Shaping a minibinder against a bacterial CAP domain-containing protein

A proline sits on a helix of the target, a bacterial CAP domain-containing protein, and offers its nonpolar ring to whatever docks there. Near it lie two histidines, a strand bearing a cysteine, and several acidic side chains.

The target sequence is: MKVKNTHSILYSFSLLIITFGFITPSYAEKGKNAEQQELIKLINEGRKKKDLKPLKLGQSEDKAAQKWAEHMQKTNDLVHGGFDGAQCIGEGEDAKKVYNAWMGSKPHREGLMGKEYREIGIGKAGKYWVVNLK

The starting design, a 93-residue minibinder, is: GLLEIIEALEEDANAEDRREIRRIRRELERLDRKRPLRREEREEAYRELRRLYSIFRGVSFFGDTPSGRKYRAFEREFREILRRYEEELEEEQ

The two are predicted to dock like this:
């Protein structure tokens, strides 16, 4: 019986480019970049239209979301994980495109508009997006 | 089974993904009608199943909602379908 053994030899390149960002203020990395903030805004505007409470950024959800987005970028694999709670994942160039794609999808729309959630974490790495809800 | 998963995806996915899901379904149905399949045709079916699985992972929501529970159960089933198909292809080599 043959065992198929495949290796990806390209997985290491992107990590080296990311490392020189450590000079930036830690507030920018903790407070989310402009696209991540736009996604929170879009989600909360949609929730307000449905008379739902807005979600606030949760530190643990957010840290896990960012770590998982980086995992998906490193592995080039869209897969749920890295959080013990509710999660949306997706690919998109910007916040508006990923939001519209999710709201056009029943499972994602149900999650983002879930009335029981209070906190949100948002991760982005390359084209990969993660939203954690708690 | 697989048909149940495809039907759920067609209903639940956004318009762009739904178009690709329908294309994949038509191709799988075409191949199913040609049974028994040659090796090349079985490999083609597997590639379409892999494409479908990629879409499936993007459509699913991981959470305790009706859709989330449904898709969690489907995930286990779909992975088993893929595993069995891959094993059958490799056993013929």
């Amino acid at each position: 019986m043959k065992v198929k053994n495949t290796h990806s030899i390209l997985y290491s390149f992107s990590l080296l480019i990311i490392t020189f960002g450590f000079i930036t203020p830690s507030y920018a990395e903790k407070g989310k970049n402009a696209e991540q903030q736009e996604l929170i805004k879009l989600i909360n505007e949609g929730r307000k239209k449905k008379d739902l409470k807005p979600l606030k950024l949760g530190q643990s959800e957010d840290k896990a979301a960012q770590k998982w987005a980086e995992h998906m970028q490193k592995t080039n694999d869209l897969v749920h994980g890295g959080f013990d709670g509710a999660q949306c994942i997706g690919e998109g160039e910007d916040a508006k495109k990923v939001y519209n794609a999710w709201m056009g999808s029943k499972p994602h729309r149900e999650g983002l508009m879930g009335k029981e959630y209070r906190e949100i974490g948002i991760g982005k790495a390359g084209k990969y997006w993660v939203v954690n809800l708690k | 089974g697989l048909l149940e998963i495809i039907e759920a995806l067609e209903e639940d996915a956004n318009a762009e993904d739904r178009r690709e899901i329908r294309r994949i379904r038509r191709e799988l149905e075409r191949l199913d009608r040609k049974r028994p399949l040659r090796r090349e045709e079985r490999e083609e079916a597997y590639r379409e199943l892999r494409r479908l699985y990629s879409i499936f992972r993007g459509v699913s929501f991981f959470g305790d909602t009706p859709s989330g529970r449904k898709y969690r159960a489907f995930e286990r089933e779909f992975r088993e379908i893929l595993r069995r198909y891959e094993e059958e292809l490799e056993e013929e080599q």

Every structure and binding outcome described here comes from prediction, and none has been measured. Each mutant is made from, and compared with, the best design so far, called the current lead.

What happens with leucine in place of Phe61, a binder loop residue that rests against the target's Ala86, Gln87, Cys88, Pro107, Gly111 and Leu133? The substitution is predicted to destabilize the complex. Leucine keeps only Pro107 from that set, although binder Arg57 gains packing against target Leu78. Losing touch with the target's strand is a likely cause.

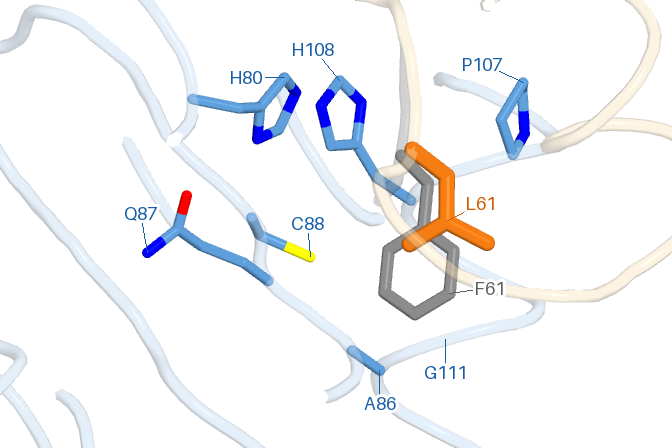
Leucine (orange) in place of binder Phe61 (gray), with target residues in blue, including Gln87, Cys88 and Pro107. Each close-up shows one of several predicted models, with close polar atoms joined by dashes; the discussion ignores those that don't recur across predictions.

How does alanine in place of Phe61 fare in the same pocket? It too is predicted to destabilize the complex. Alanine touches just Pro107 and His108 of the target, and binder Asn14 loses its hydrogen bond to the backbone of target Ala101. A methyl group is probably too short to bridge the target's helix and strand.

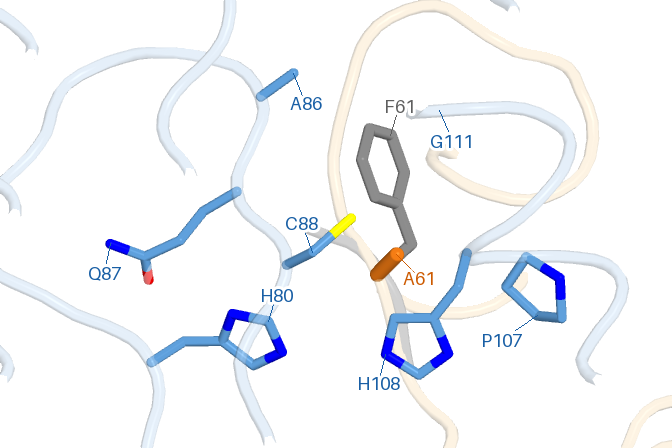
Alanine in place of Phe61, near target Cys88, Pro107 and His108.

What about lysine in place of Thr65, a binder loop residue that only grazes the target's Glu110 and Tyr117? This is predicted to destabilize the complex severely, and no reliable binding arrangement emerges. Such faint contacts do not explain the loss, but a nearby glutamate is evidently no guarantee that a positive charge will help.

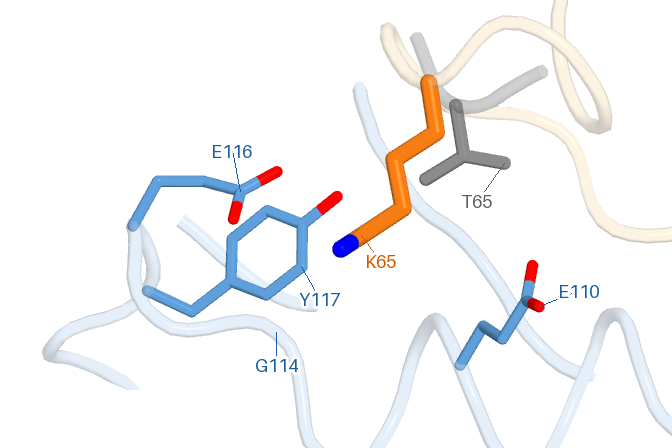
Lysine in place of Thr65, near target Glu110, Glu116 and Tyr117.

Arg57, on the binder's third helix, forms a salt bridge with target Asp77, hydrogen bonds to the backbone of Leu78 and leans on Val79. What comes of methionine in place of Arg57, together with tryptophan in place of the pocket residue Phe61? The pair is predicted to destabilize the complex, leaving the binder's placement uncertain. Methionine lacks arginine's polar groups and tryptophan may crowd the pocket, but their effects cannot be separated.

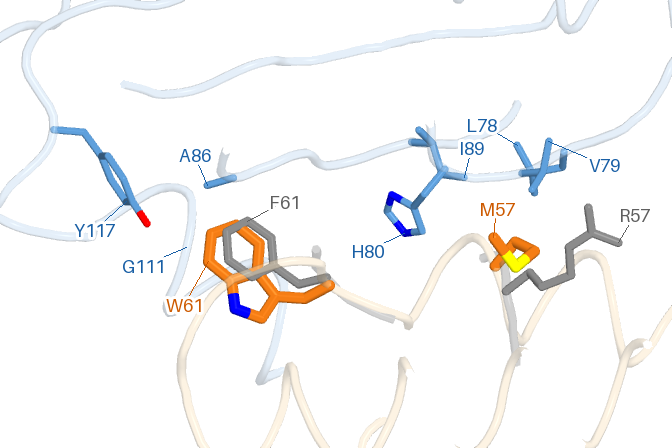
Methionine in place of Arg57 and tryptophan in place of Phe61, near target Leu78, Val79, His80 and Ala86.

Does asparagine in place of Arg57, the partner of target Asp77, make a difference? The predicted stability is about the same, so the starting design remains the current lead. Asparagine gives up the salt bridge but still bonds to the backbone of target Leu78, packs against Leu78 and Val79, and adds a backbone hydrogen bond to His80. These contacts may make up for the missing charge.

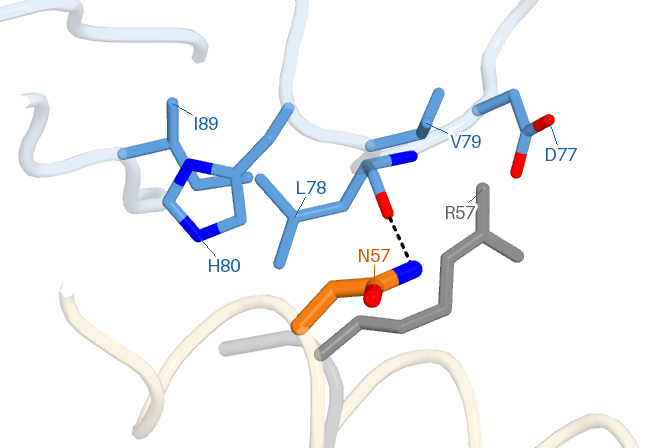
Asparagine in place of Arg57, near target Asp77, Leu78, Val79 and His80.

Ser60, in the binder's loop, hydrogen bonds through its backbone to target His80 and His108, and through its side chain to His80. What does proline in place of Ser60 do? It is predicted to destabilize the complex, and the mutant cannot be placed with confidence. Proline has neither an amide hydrogen nor a hydroxyl, and its ring restricts the backbone, so it probably cannot meet the histidines as serine does.

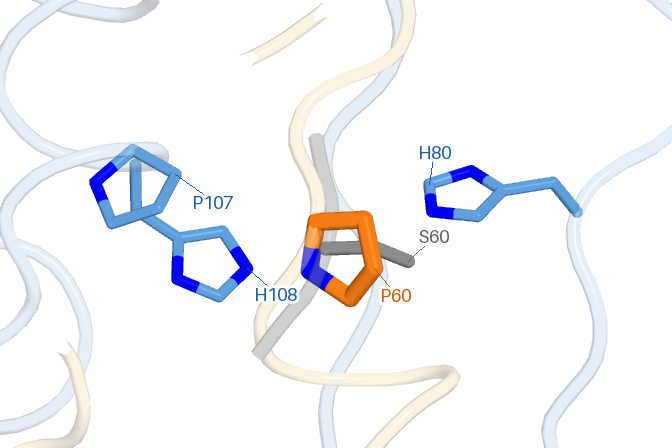
Proline in place of Ser60, near target His80, Pro107 and His108.

On the binder's fourth helix, Tyr71 lies against target Pro107. How does isoleucine in place of Tyr71 compare? It is predicted to destabilize the complex greatly, with no dependable docking. Aromatic rings stack well on proline, but tyrosine could also be supporting the binder's own fold.

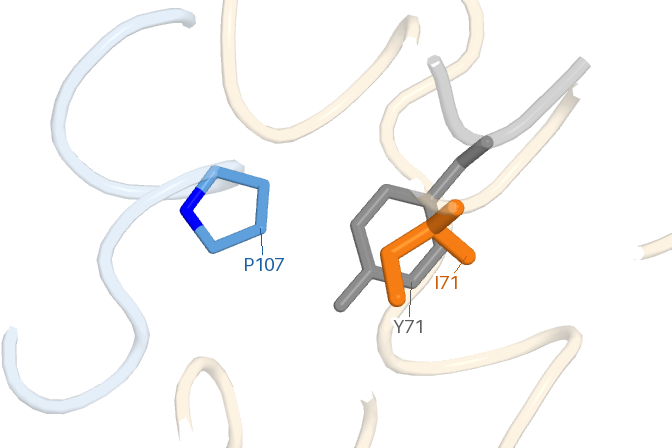
Isoleucine in place of Tyr71, near target Pro107.

Asp12, on the binder's first helix, shares a backbone-to-backbone hydrogen bond with target Lys106 and presses against Lys106 and Pro107. What follows from alanine in place of Asp12, combined with tryptophan in place of Phe61 in the pocket? Together they are predicted to destabilize the complex sharply, and the bound geometry is unresolved. Both tryptophan mutants have lost ground, but each carries a second substitution, so tryptophan cannot be singled out.

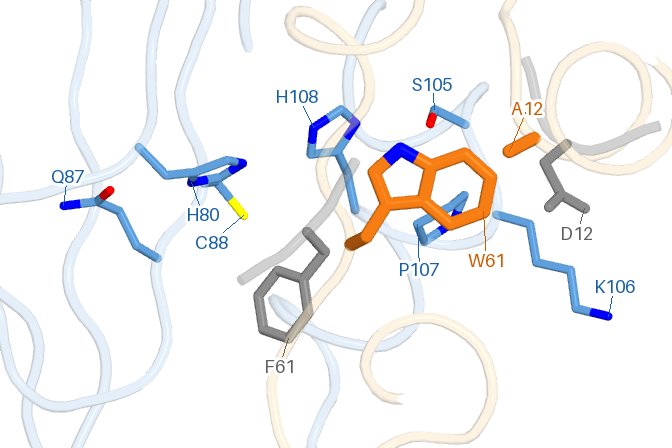
Alanine in place of Asp12 and tryptophan in place of Phe61, overlaid on the earlier design's pose near target Cys88, Lys106 and Pro107.

The binder's loop residue Phe62 nestles against target His80 and Gln87 and pairs its backbone with that of Gln87. What is the effect of leucine in place of Phe62? It is predicted to stabilize the complex, and this mutant becomes the current lead. Leucine keeps the same contacts while the binder shifts on the target. The contacts alone do not explain the gain, though a smaller nonpolar side chain may let the loop settle more comfortably.

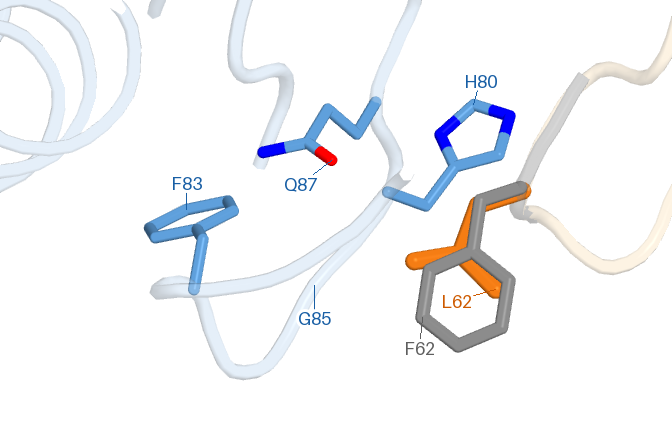
Leucine in place of Phe62, near target His80, Phe83 and Gln87.

With Leu62 carried forward, binder Arg57 still pairs with target Asp77, and binder Tyr71 still meets Pro107. What happens with methionine in place of Arg57 and glutamine in place of Tyr71? This mutant is predicted to destabilize the complex by a wide margin. Methionine merely brushes the target, while glutamine still reaches Pro107. As the binder shifts, its Val59 leaves Pro107, and its Asp12 trades packing against target Lys106 for a backbone hydrogen bond to Ser105. Either substitution could be responsible.

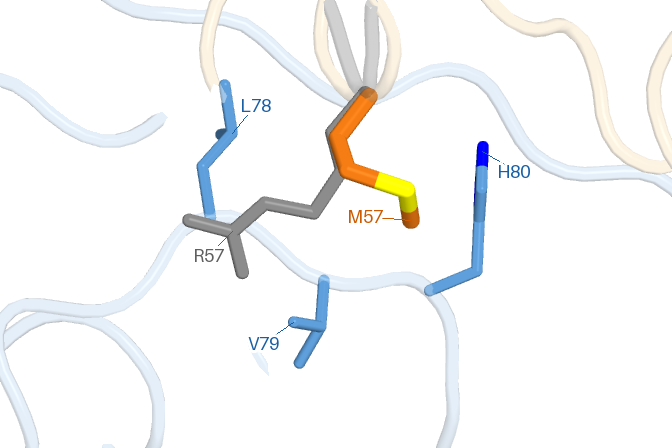
Methionine in place of Arg57, with the earlier binder overlaid on the new pose near target Leu78, Val79 and His80.

In the current lead, binder Phe61 touches its original pocket and also target Tyr117. How does isoleucine in place of Phe61 fare? It is predicted to leave stability essentially unchanged, and is not kept. The binder moves, isoleucine contacts only target Cys88 and Pro107, and binder Tyr71 no longer packs against that proline. Unlike leucine and alanine, isoleucine retains Cys88, which may be what counts, although those earlier mutants also lacked Leu62.

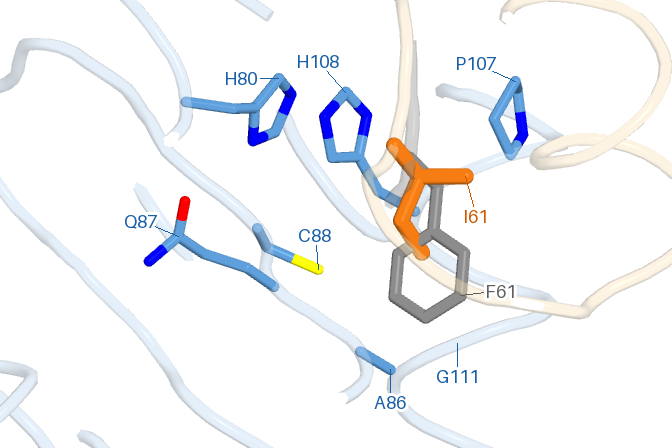
Isoleucine in place of Phe61, near target Gln87, Cys88 and Pro107.

What does methionine in place of Tyr71 do, given that the tyrosine rests on target Pro107 in the current lead? It is predicted to destabilize the complex strongly. Methionine finds no lasting contact with the target, and the binder shifts. Again its Val59 leaves Pro107, and its Asp12 exchanges packing on Lys106 for a bond to Ser105. The recurrence suggests that Tyr71 helps position other parts of the binder.

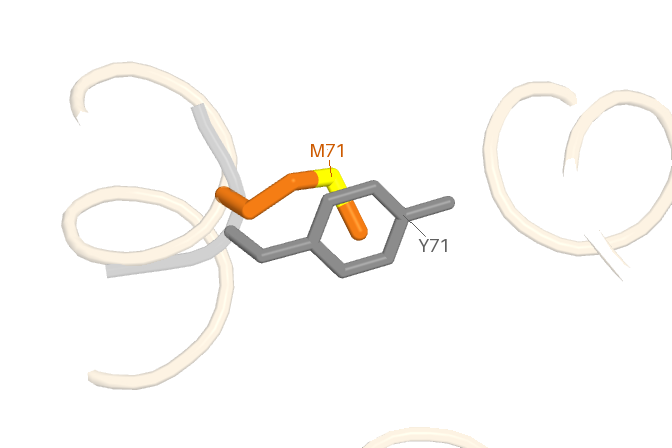
Methionine in place of Tyr71, with the earlier binder overlaid on the new pose and no target residue near enough to draw.

Gly58, on the binder's third helix, makes a backbone hydrogen bond to target His108. What comes of arginine in place of Gly58, along with isoleucine in place of Phe61 in the pocket? The combination is predicted to stabilize the complex, and both substitutions join Leu62 in the current lead. Arginine keeps the His108 bond, lies along target Leu78 and forms a salt bridge with Glu91. Isoleucine again touches Cys88 and Pro107, and binder Tyr71 eases off the proline as the pose shifts. Because isoleucine alone is neutral, the gain likely comes from arginine, whose long stem and positive tip suit a leucine beside a glutamate.

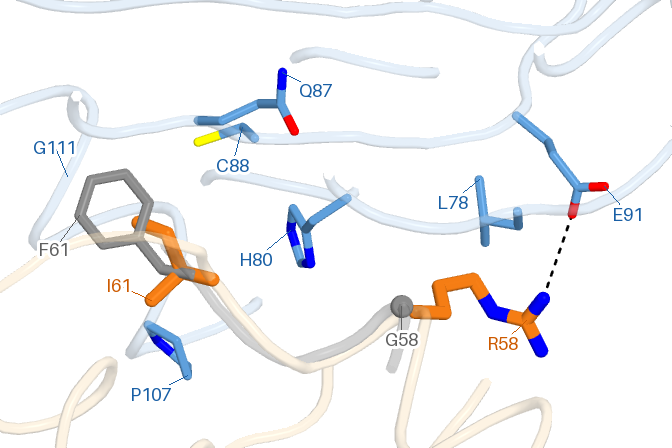
Arginine in place of Gly58 and isoleucine in place of Phe61, near target Leu78, Cys88, Glu91 and Pro107.

What about tyrosine in place of Asp12, which still bonds to the backbone of target Lys106 and sits against Lys106 and Pro107? The substitution is predicted to destabilize the complex severely, leaving no trustworthy pose. Where two backbones approach so closely, there may be no room for a bulky ring. Losing a negative charge beside the lysine could also contribute.

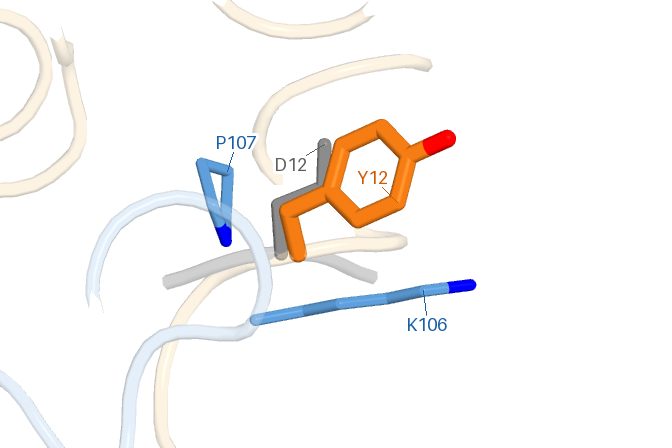
Tyrosine in place of Asp12, near target Lys106 and Pro107.

Binder Tyr71 now only skims target Pro107. How does asparagine in place of Tyr71 turn out? It is predicted to destabilize the complex greatly, and the binder has no well-defined position. So light a contact hardly accounts for this, which strengthens the inference that the ring maintains the binder's own shape.

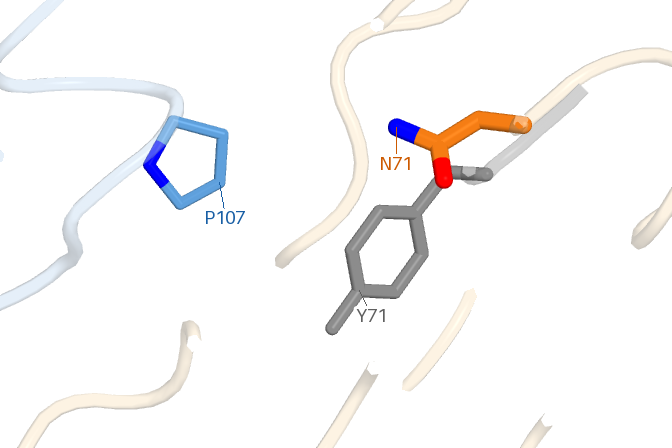
Asparagine in place of Tyr71, near target Pro107.

In the current lead, binder Ser60 bonds to target His108 through its backbone. What is the effect of alanine in place of Ser60? It is predicted to destabilize the complex heavily, with no convincing docked structure. Alanine could make the same backbone bond, so the hydroxyl seems to matter, perhaps by holding the loop in shape. That would also fit the result with proline.

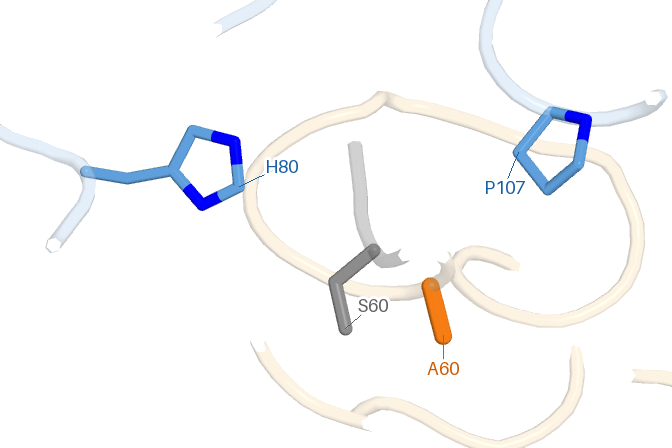
Alanine in place of Ser60, overlaid on the earlier design's pose near target His80 and Pro107.

The binder's loop residue Ala13 lightly touches target Gly104 and Ser105, while its Leu62 packs against target His80 and Gln87 and makes backbone hydrogen bonds to both. What follows from glycine in place of Ala13 and proline in place of Leu62? The pair is predicted to destabilize the complex sharply. Glycine stays marginal, and proline keeps the packing but loses the hydrogen bonds. In the shifted pose, binder Ser60 loses target His108 and binder Ile61 loses Cys88, while binder Asp12 gains a bond to Ser105. Proline's missing amide hydrogen is a plausible cause, though glycine's flexibility may share the blame.

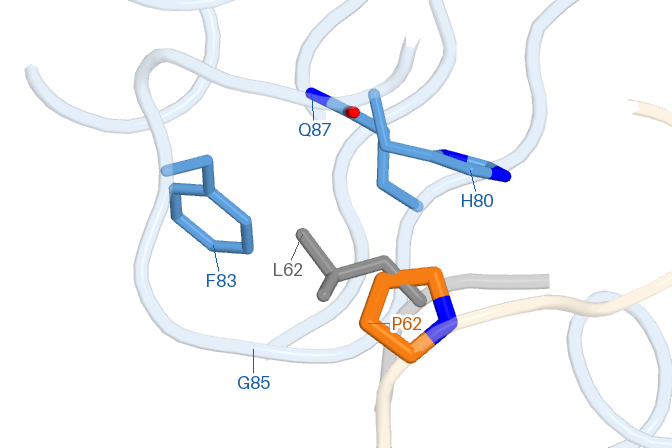
Proline in place of Leu62, near target His80, Phe83 and Gln87.

What does alanine in place of Gly68 do, at a position on the binder's fourth helix with no persistent target contact? It is predicted to stabilize the complex and is kept in the current lead. The binder shifts, yet alanine makes no steady contact either, so contacts do not explain the gain. Alanine favors helices more than glycine does, and may firm up the one carrying binder Ser67 and Tyr71.

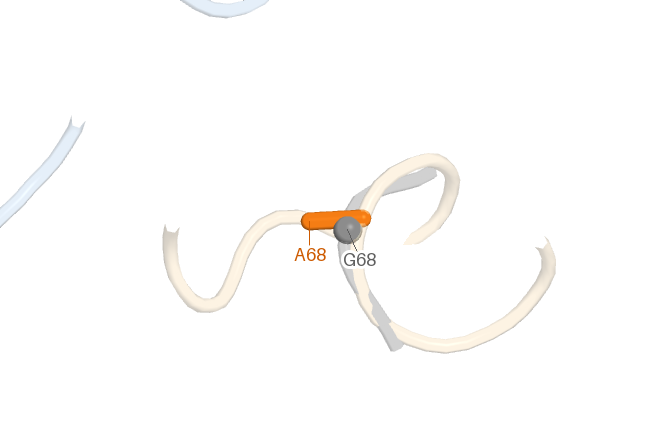
Alanine in place of Gly68, with no target residue near enough to draw.

This mutant is the best design overall. It carries Arg58, Ile61, Leu62 and Ala68, and is predicted to form a far more stable complex than the starting design, with a confidently modelled interface.

Its sequence is: GLLEIIEALEEDANAEDRREIRRIRRELERLDRKRPLRREEREEAYRELRRLYSIFRRVSILGDTPSARKYRAFEREFREILRRYEEELEEEQ

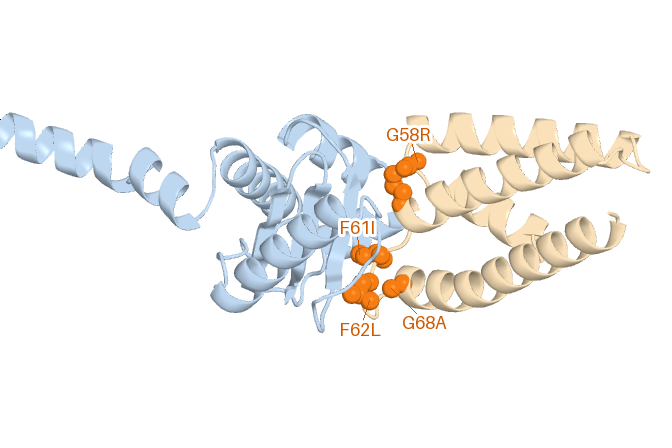
The whole final complex, with the target in pale blue, the binder in pale orange and the side chains that differ from the start as orange spheres.

The predictions favor a binder that surrounds target Pro107 while laying a loop along His80 and the strand at Gln87 and Cys88. In that loop they favor serine at 60, a nonpolar side chain at 61 that reaches both Cys88 and Pro107, such as isoleucine or phenylalanine, and leucine at 62 with its backbone free to bond to Gln87. Arginine at binder position 58 suits target Leu78 and Glu91, while 57 accepts arginine or, in the starting design at least, asparagine. Binder Asp12 and Asn14 hold the target between Ala101 and Pro107, and the small hydroxyl side chains of binder Thr65 and Ser67 bond to target Glu110. Alanine at 68 and tyrosine at 71 are favored too, probably for shaping the binder itself.

The predictions argue against replacing binder Ser60 or Tyr71, and against tyrosine at 12, lysine at 65, and leucine or alanine at 61. Alanine at 12, glycine at 13, methionine at 57, tryptophan at 61 and proline at 62 also warrant caution, though each appears only alongside another substitution.